The target is a RusA family crossover junction endodeoxyribonuclease from Eubacteriales, possibly a single domain of the full protein. Enzymes of this family cut four-way DNA junctions.

The site combines an exposed β-strand edge with a largely hydrophobic surface formed by neighbouring helices and loops. The 76-residue minibinder pairs its second strand with that edge and lays its helix across the adjacent surface.

Target sequence: MCRSLVRIRYKAAAQGFRFPDDAQVVVQITARFPIPASKSKKVRFAMLAGQIKPAKKPDCDNIVKIVCDALNGFAYKDDAQVVLAQVAKEYTDEPRTDVSLWEV

Starting binder sequence: MLVKGRSTVDEAGRRRLTIESDLDSDEPARPSPNDNEFEYRVPRPSPDEDPMRAMARAIRRMLAALAERLARLAAQ

Backbone model:
Amino acid sequence: MCRSLVRIRYKAAAQGFRFPDDAQVVVQITARFPIPASKSKKVRFAMLAGQIKPAKKPDCDNIVKIVCDALNGFAYKDDAQVVLAQVAKEYTDEPRTDVSLWEV
Amino acid sequence: MLVKGRSTVDEAGRRRLTIESDLDSDEPARPSPNDNEFEYRVPRPSPDEDPMRAMARAIRRMLAALAERLARLAAQ
């Protein structure tokens, strides 16, 4: 009996990082890759300025699939709820991945 | 790597969730100020690993940090 109430509270407490089961969700991903140390200063500046993009593996479609698959059952109940997925690849001095999700 | 998560509700009442991973950060994870934010340190992928596998591993570890946050909230 107390375990059932704990399960209900557990679901409610988790809702802050989970969308409603009927939500229409947008996923936006920016993958920011390190600039290879072998690049000249001129090329490095062009990469930081966004003039040169990571036109190499990993492919954008693979990044979308990895993110959406990993979020399935966590951020949303069913990845069919994702109605728009966007991904960009960039070069950076501070390698990182940014993922944003929101309802529409 | 340092993983940060934040959940907010906009003026229309719609939820926005952001999760970011800083691959090279040495900063300590700060305590969460509320249930809608977290910072966790997780192992970074090897710099010698194939870039595709490294990206996939980084994303999975980032999302495992989200799952850990949810478990901790549920235990309260």
């Amino acid at each position: 009996m107390c375990r059932s109430l704990v399960r209900i509270r557990y679901k409610a407490a988790a809702q802050g990082f989970r969308f409603p089961d009927d939500a229409q969700v947008v996923v936006q991903i920016t993958a920011r890759f390190p600039i290879p140390a072998s690049k000249s200063k001129k090329v490095r500046f062009a990469m930081l300025a966004g003039q040169i993009k990571p036109a190499k593996k990993p492919d954008c479609d693979n990044i979308v699939k990895i993110v959406c698959d990993a979020l399935n059952g966590f951020a949303y109940k069913d990845d069919a709820q994702v109605v728009l997925a966007q991904v960009a690849k960039e070069y950076t001095d501070e390698p990182r991945t940014d993922v944003s999700l929101w309802e529409v | 790597m340092l993983v940060k998560g934040r959940s907010t509700v906009d003026e229309a009442g719609r939820r926005r969730l952001t999760i970011e991973s800083d691959l090279d950060s040495d900063e300590p994870a700060r305590p969460s100020p509320n249930d809608n934010e977290f910072e966790y340190r997780v192992p970074r992928p090897s710099p010698d690993e194939d870039p595709m596998r490294a990206m996939a591993r980084a994303i999975r570890r980032m999302l495992a940090a989200l799952a850990e946050r949810l478990a901790r909230l549920a235990a309260q």

Target residues are always labelled as such, and all other residues belong to the binder. Every structure and binding effect described here comes from computation rather than experiment.

## Trial 1: E20F, L63K and A74L

Together, E20F, L63K and A74L are predicted to weaken binding relative to the starting design. On the second strand, E20 forms a salt bridge with target R96, whereas F20 rests against target D98. In the helix, L63 packs against target A70 and L71, while K63 meets target F74 and hydrogen bonds to the backbone of target N72. L74 reaches target V6, and the whole binder shifts.

Losing a charge pair or bringing lysine onto a hydrophobic surface could each be costly, but this trial cannot separate them. The starting design remains the best design so far.

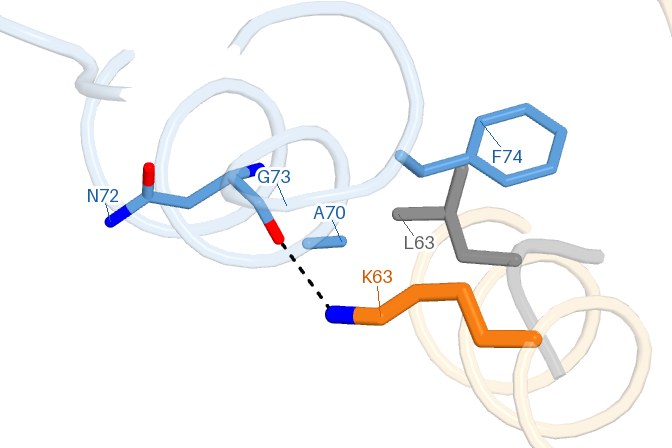
L63K near target A70, N72 and F74, with the old binder laid onto the new pose, the old side chain in gray, the new one in orange and target residues in blue. The close-ups each come from a single predicted structure, whose polar contacts are dashed; a bond that most other predictions lack is treated as absent in the text.

## Trial 2: A74L

A74L alone leaves predicted affinity about the same and is not kept. Neither side chain makes a lasting target contact from this position near the end of the helix. The loss in trial 1 therefore probably involves E20F, L63K or both.

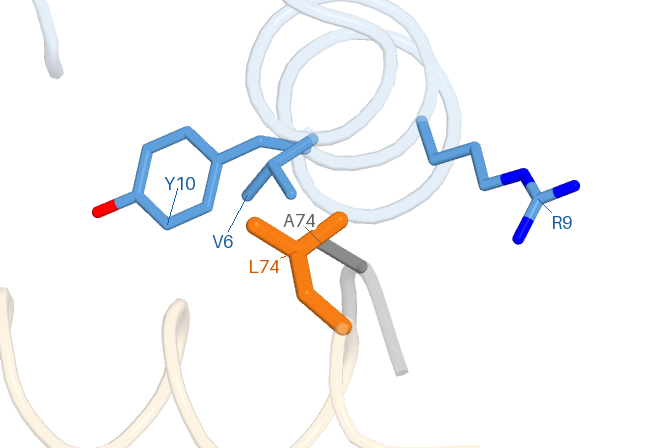
A74L with target V6, R9 and Y10, the old binder superimposed on the new pose.

## Trial 3: R6Y

Predicted affinity is lower with R6Y. R6, on the first strand, only grazes target F17, and tyrosine finds no steady partner. Elsewhere, S7 gains contact with target G16, but R15 loses hydrogen bonds to target G16 and E103, and T18 leaves target S100. The effect may be indirect, through the way the binder's sheet sits on the target.

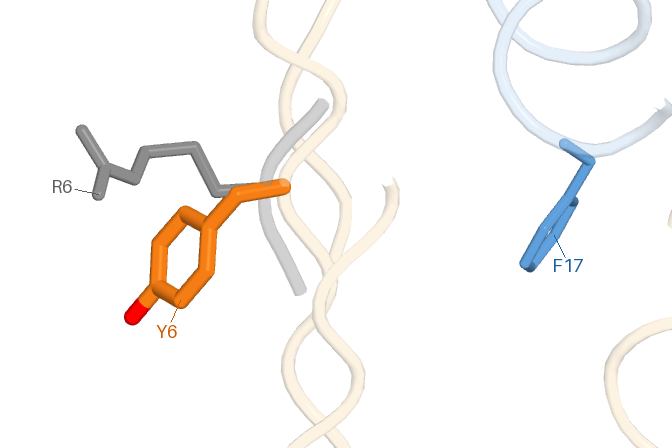
R6Y beside target F17.

## Trial 4: L63Y

L63Y makes little difference to predicted binding. Where leucine contacts target A70 and L71, tyrosine lies against target F17, F74 and A75 and hydrogen bonds to the backbone of target F17. Nearby, I59 moves from target V67 to target L71. One set of contacts appears to replace another of similar worth, and leucine stays.

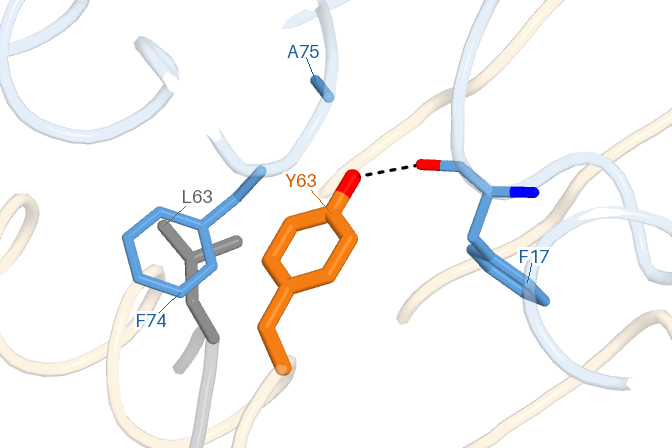
L63Y among target F17, F74 and A75, with the old binder laid onto the new pose.

## Trial 5: R15K

With R15K, predicted affinity is essentially unchanged. R15, on the second strand, packs against target G16 and F19, hydrogen bonds to the backbone of target G16, and pairs through its own backbone with target E103.

Lysine keeps the loop contacts and adds a hydrogen bond to the backbone of target R18, although the bonds to target E103 disappear, as does the contact of L70 with target A14. Another long, positive side chain seems able to serve the loop's backbone carbonyls. R15 is retained.

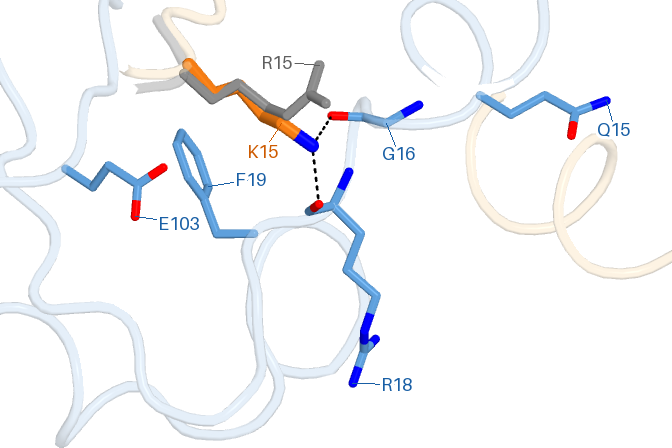
R15K with target G16, R18, F19 and E103.

## Trial 6: R6L

R6L is predicted to destabilize the complex. The variant cannot be placed reliably on the target, and the faint contact of R6 with target F17 does not explain why. Since tyrosine also fares worse here, arginine may help by supporting the binder's own sheet or keeping its surface polar.

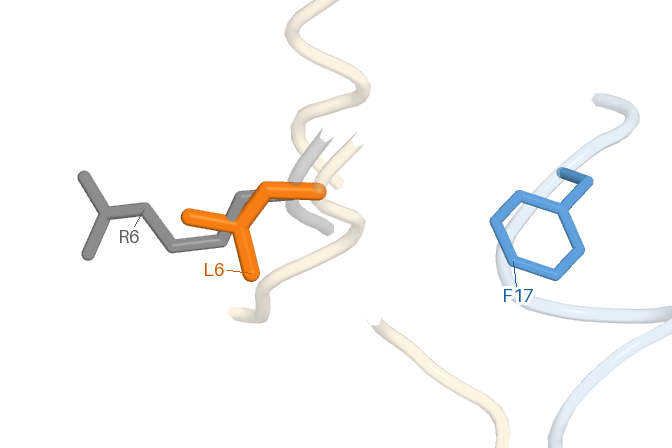
R6L near target F17.

## Trial 7: R15Y

The mutation R15Y is predicted to weaken binding. No dependable binding arrangement emerges, so the new contacts are unknown. A rigid, neutral ring is plausibly a poor substitute for the flexible, charged side chain that lies along target G16 and F19.

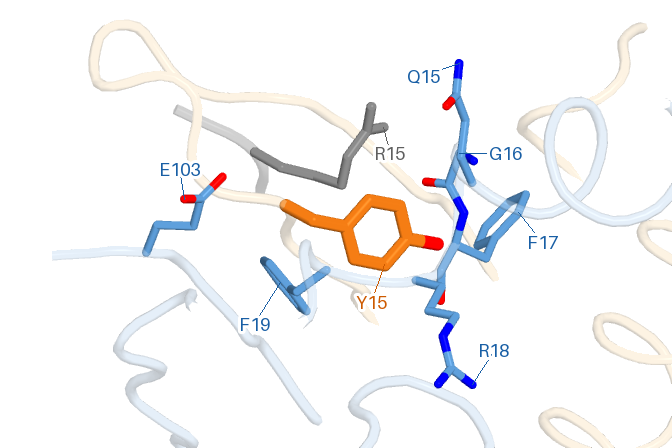
R15Y near target G16, F19 and E103, with the variant laid onto the earlier design's pose.

## Trial 8: S7Y, R15V and I19L

Predicted affinity is much lower when S7Y, R15V and I19L are combined. In the best design so far, S7 and R15 both hydrogen bond to the backbone of target G16, S7 touches target F17, and I19 pairs with the backbone of target V99. The variant's placement is uncertain. Altering both partners of target G16 may release that loop, though no single mutation can be blamed.

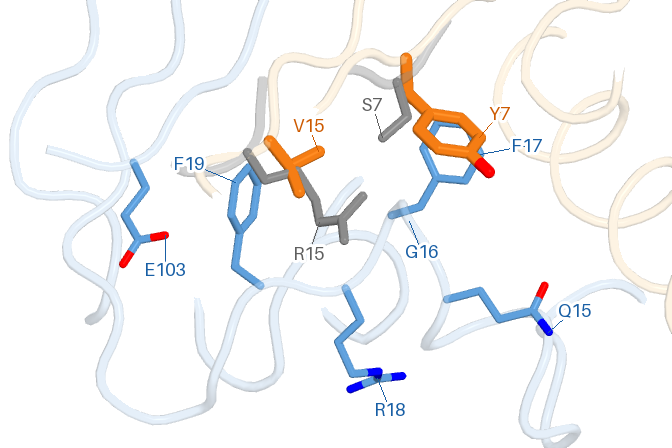
R15V and S7Y with target G16, F17, F19 and E103.

## Trial 9: L23I, L70T and A74W

The combination of L23I, L70T and A74W is predicted to destabilize the complex. L23, in the loop after the second strand, packs against target P95 and shares a backbone hydrogen bond with it, and isoleucine keeps neither interaction. In the helix, L70 rests on target A14, which the shorter threonine hardly reaches.

W74 gains contact with target R9 and R60 with target F74, while R15 loses a hydrogen bond to target E103. The additions apparently fail to offset the losses.

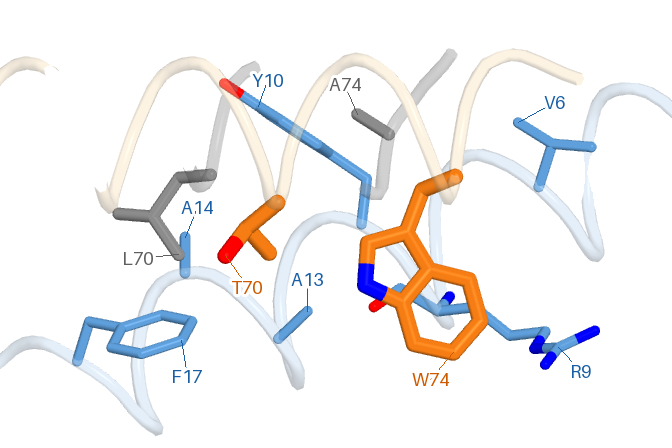
L70T and A74W near target R9, A14 and F17, the old binder superimposed on the new pose.

## Trial 10: L17W, T18Y and I59N

L17W, T18Y and I59N together are predicted to weaken binding greatly. Originally, L17 sits among target F17, F19 and L101 and pairs with the backbone of the last, T18 touches target S100, and I59 packs against target I66 and V67.

The variant has no trustworthy pose. Tryptophan may be too large for the leucine's space, and asparagine puts a polar amide on a hydrophobic helix face, but the individual effects are unresolved.

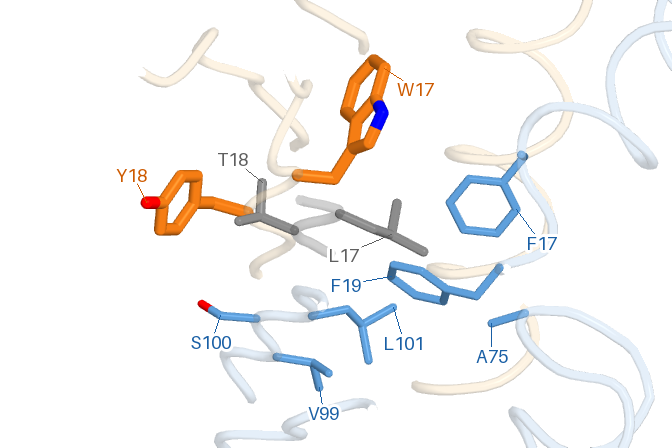
L17W and T18Y with target F17, F19, S100 and L101.

## Trial 11: G5W, R15Y and D24W

With G5W, R15Y and D24W, predicted affinity is far lower. G5 and D24 only brush target F17 and P95, respectively, and the variant's contacts cannot be assigned with confidence. The loss exceeds that of R15Y alone, suggesting that one or both tryptophans add a penalty, perhaps through crowding.

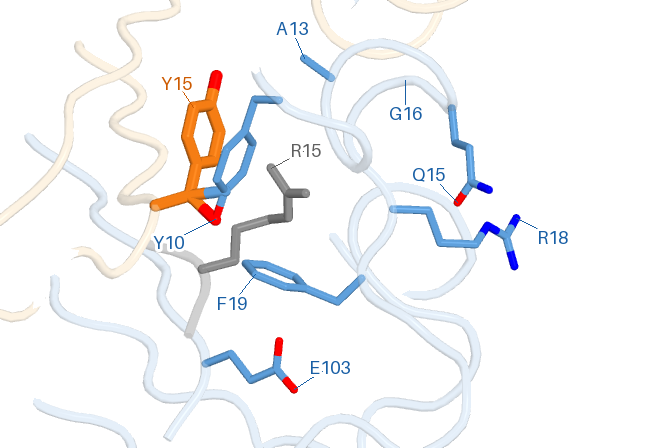
R15Y with target Q15, G16, R18, F19 and E103.

## Trial 12: R15F

R15F is predicted to destabilize the complex severely. No reliable pose is available, but a phenylalanine side chain cannot donate a hydrogen bond to the backbone of target G16. Lysine is tolerated here, tyrosine is worse and phenylalanine much worse, an order consistent with a preference for a flexible, positively charged donor.

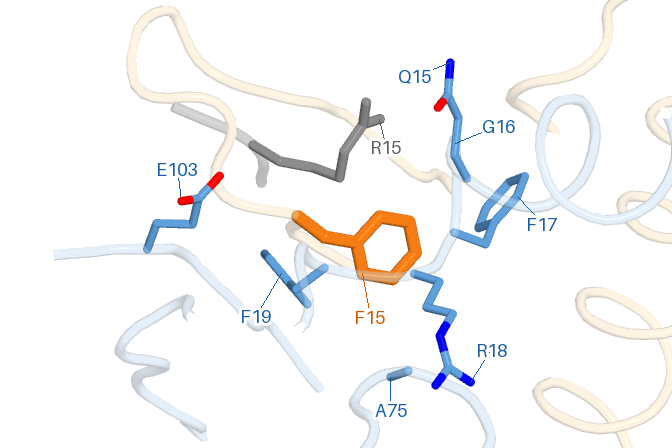
R15F near target G16, F17, F19 and E103, with the variant laid onto the earlier design's pose.

## Trial 13: L23V

Predicted affinity is lower for L23V. Valine keeps only a marginal contact with target P95 and loses the backbone hydrogen bond, and L70 also leaves target A14. Like isoleucine in trial 9, valine branches close to the backbone, which may suit this loop less well than the shape of leucine.

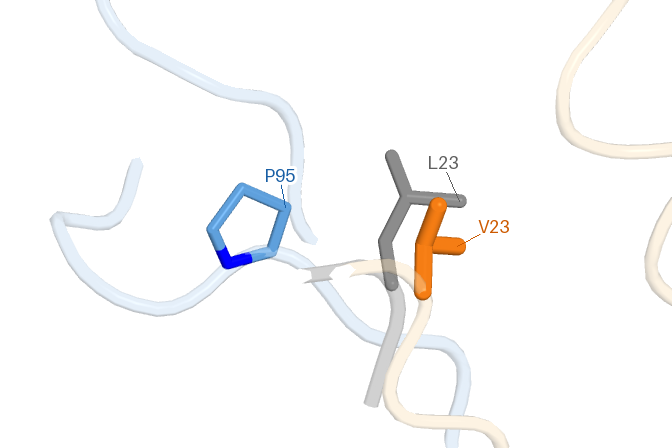
L23V beside target P95.

## Trial 14: S21V

S21V is predicted to strengthen binding. Valine preserves the second strand's backbone pairing with target T97 while giving up serine's additional hydrogen bond to that residue. Contacts appear between S7 and target G16 and between A64 and target F74, and M55 replaces I59 against target V67.

Valine favors β-strand geometry, so it may steady the paired strand enough to outweigh the lost bond. This variant becomes the best design so far.

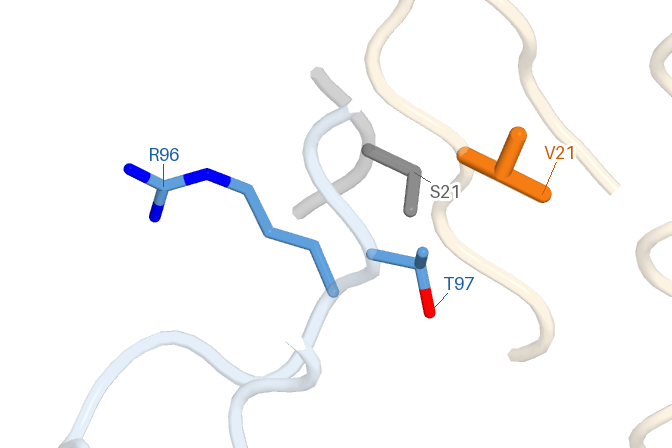
S21V alongside target R96 and T97.

## Trial 15: L66W

Adding L66W is predicted to stabilize the complex greatly. Both side chains pack from the helix against target F17, and a backbone hydrogen bond from L66 to target Y10 is lost. R15 and A67 now also contact target F17, and R15 bonds to the backbone of target A13. Packing of S7 and R15 against target G16, and of L70 against target A14, drops away.

The broad indole ring probably helps enclose target F17 more fully. L66W is carried forward with S21V.

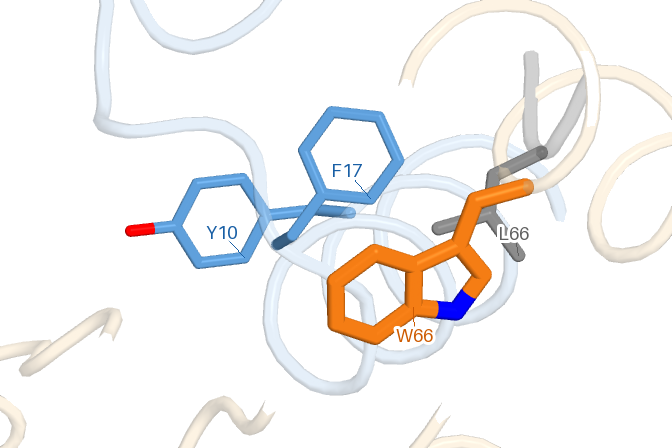
L66W with target Y10 and F17.

## Trial 16: D22L, D35P and M55V

Predicted affinity is higher after D22L, D35P and M55V. D22 only skims target P95 and R96, whereas L22 packs against target R96. The loop residue D35 lightly touches target Q15, and proline has no lasting contact. V55 retains methionine's contact with target T97 but not with target V67.

Around position 22, E20 regains its salt bridge with target R96 and L23 its packing and backbone bond with target P95, while T18 leaves target S100. Better seating of this end of the strand is a plausible cause, although no mutation is isolated. All three join the best design so far.

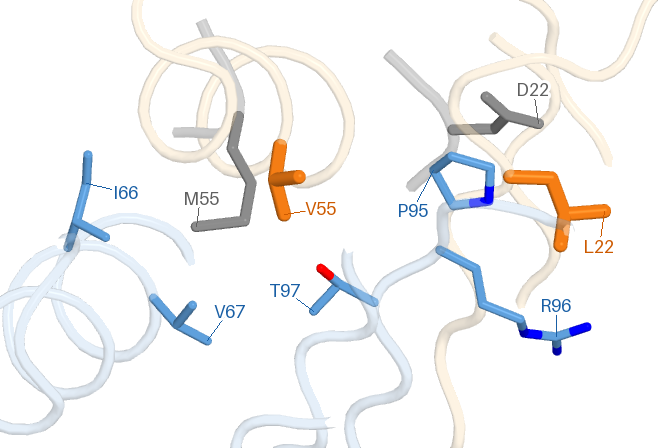
M55V and D22L with target V67, P95, R96 and T97.

## Trial 17: A67I

A67I has no clear effect on predicted affinity and is not adopted. Isoleucine keeps alanine's contact with target F17 and extends to target F74. Elsewhere on the helix, R60 meets target F74 and A74 meets target R9. The extra contacts apparently bring no net benefit.

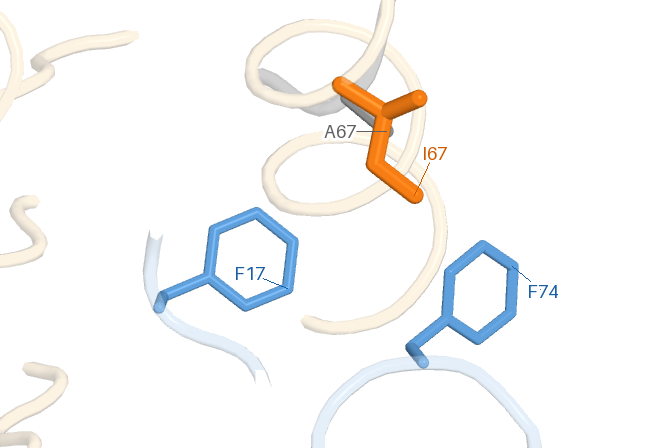
A67I with target F17 and F74.

## Trial 18: E20D

Predicted binding holds about level with E20D. The shorter aspartate loses the salt bridge to target R96 and stays near the like charge of target D98, while T18 regains contact with target S100. The salt bridge therefore seems to contribute little in this design. E20 is retained.

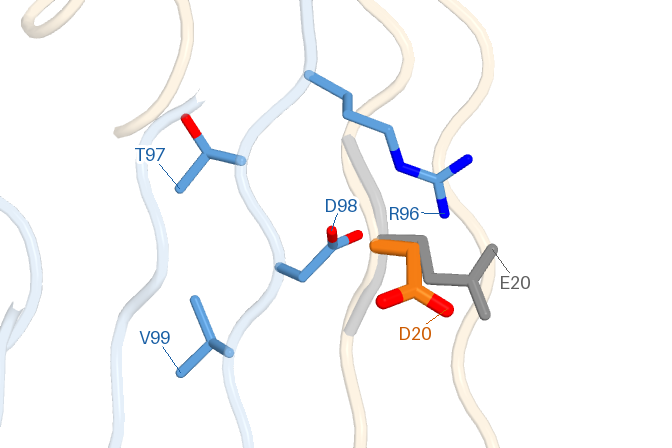
E20D near target R96 and D98.

## The resulting design

The best design overall carries S21V, D22L, D35P, M55V and L66W, and its predicted affinity is much higher than that of the starting design.

Final binder sequence: MLVKGRSTVDEAGRRRLTIEVLLDSDEPARPSPNPNEFEYRVPRPSPDEDPMRAVARAIRRMLAAWAERLARLAAQ

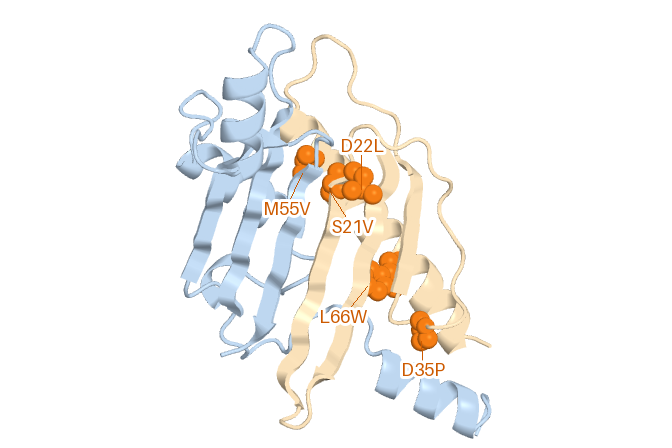
The whole final complex, with the target in pale blue, the binder in pale orange and side chains that differ from the start as orange spheres.

## What the target wants from a binder

The predictions favor a strand paired along target P95 to E103, held by backbone hydrogen bonds from binder positions 15, 17, 19, 21 and 23. Valine suits position 21 better than serine, and leucine suits position 23. L22 is favored as part of a set with P35 and V55, while either acidic residue serves at position 20.

Beside the strand, they favor hydrophobic cover around target F17, with tryptophan at position 66 supported by L17, L63, A67 and L70. Position 63 also accepts tyrosine, and position 67 isoleucine. Earlier in the helix, M52, A56 and I59 cover the surface around target I66 and A70. The loop around target G16 is best served by arginine or lysine at position 15.

The predictions argue against aromatic residues at position 15, tyrosine or leucine at position 6, and β-branching at position 23. Bulky replacements at positions 5, 7, 17 and 24, asparagine at 59 and lysine at 63 also warrant caution, although that evidence comes only from combined mutations.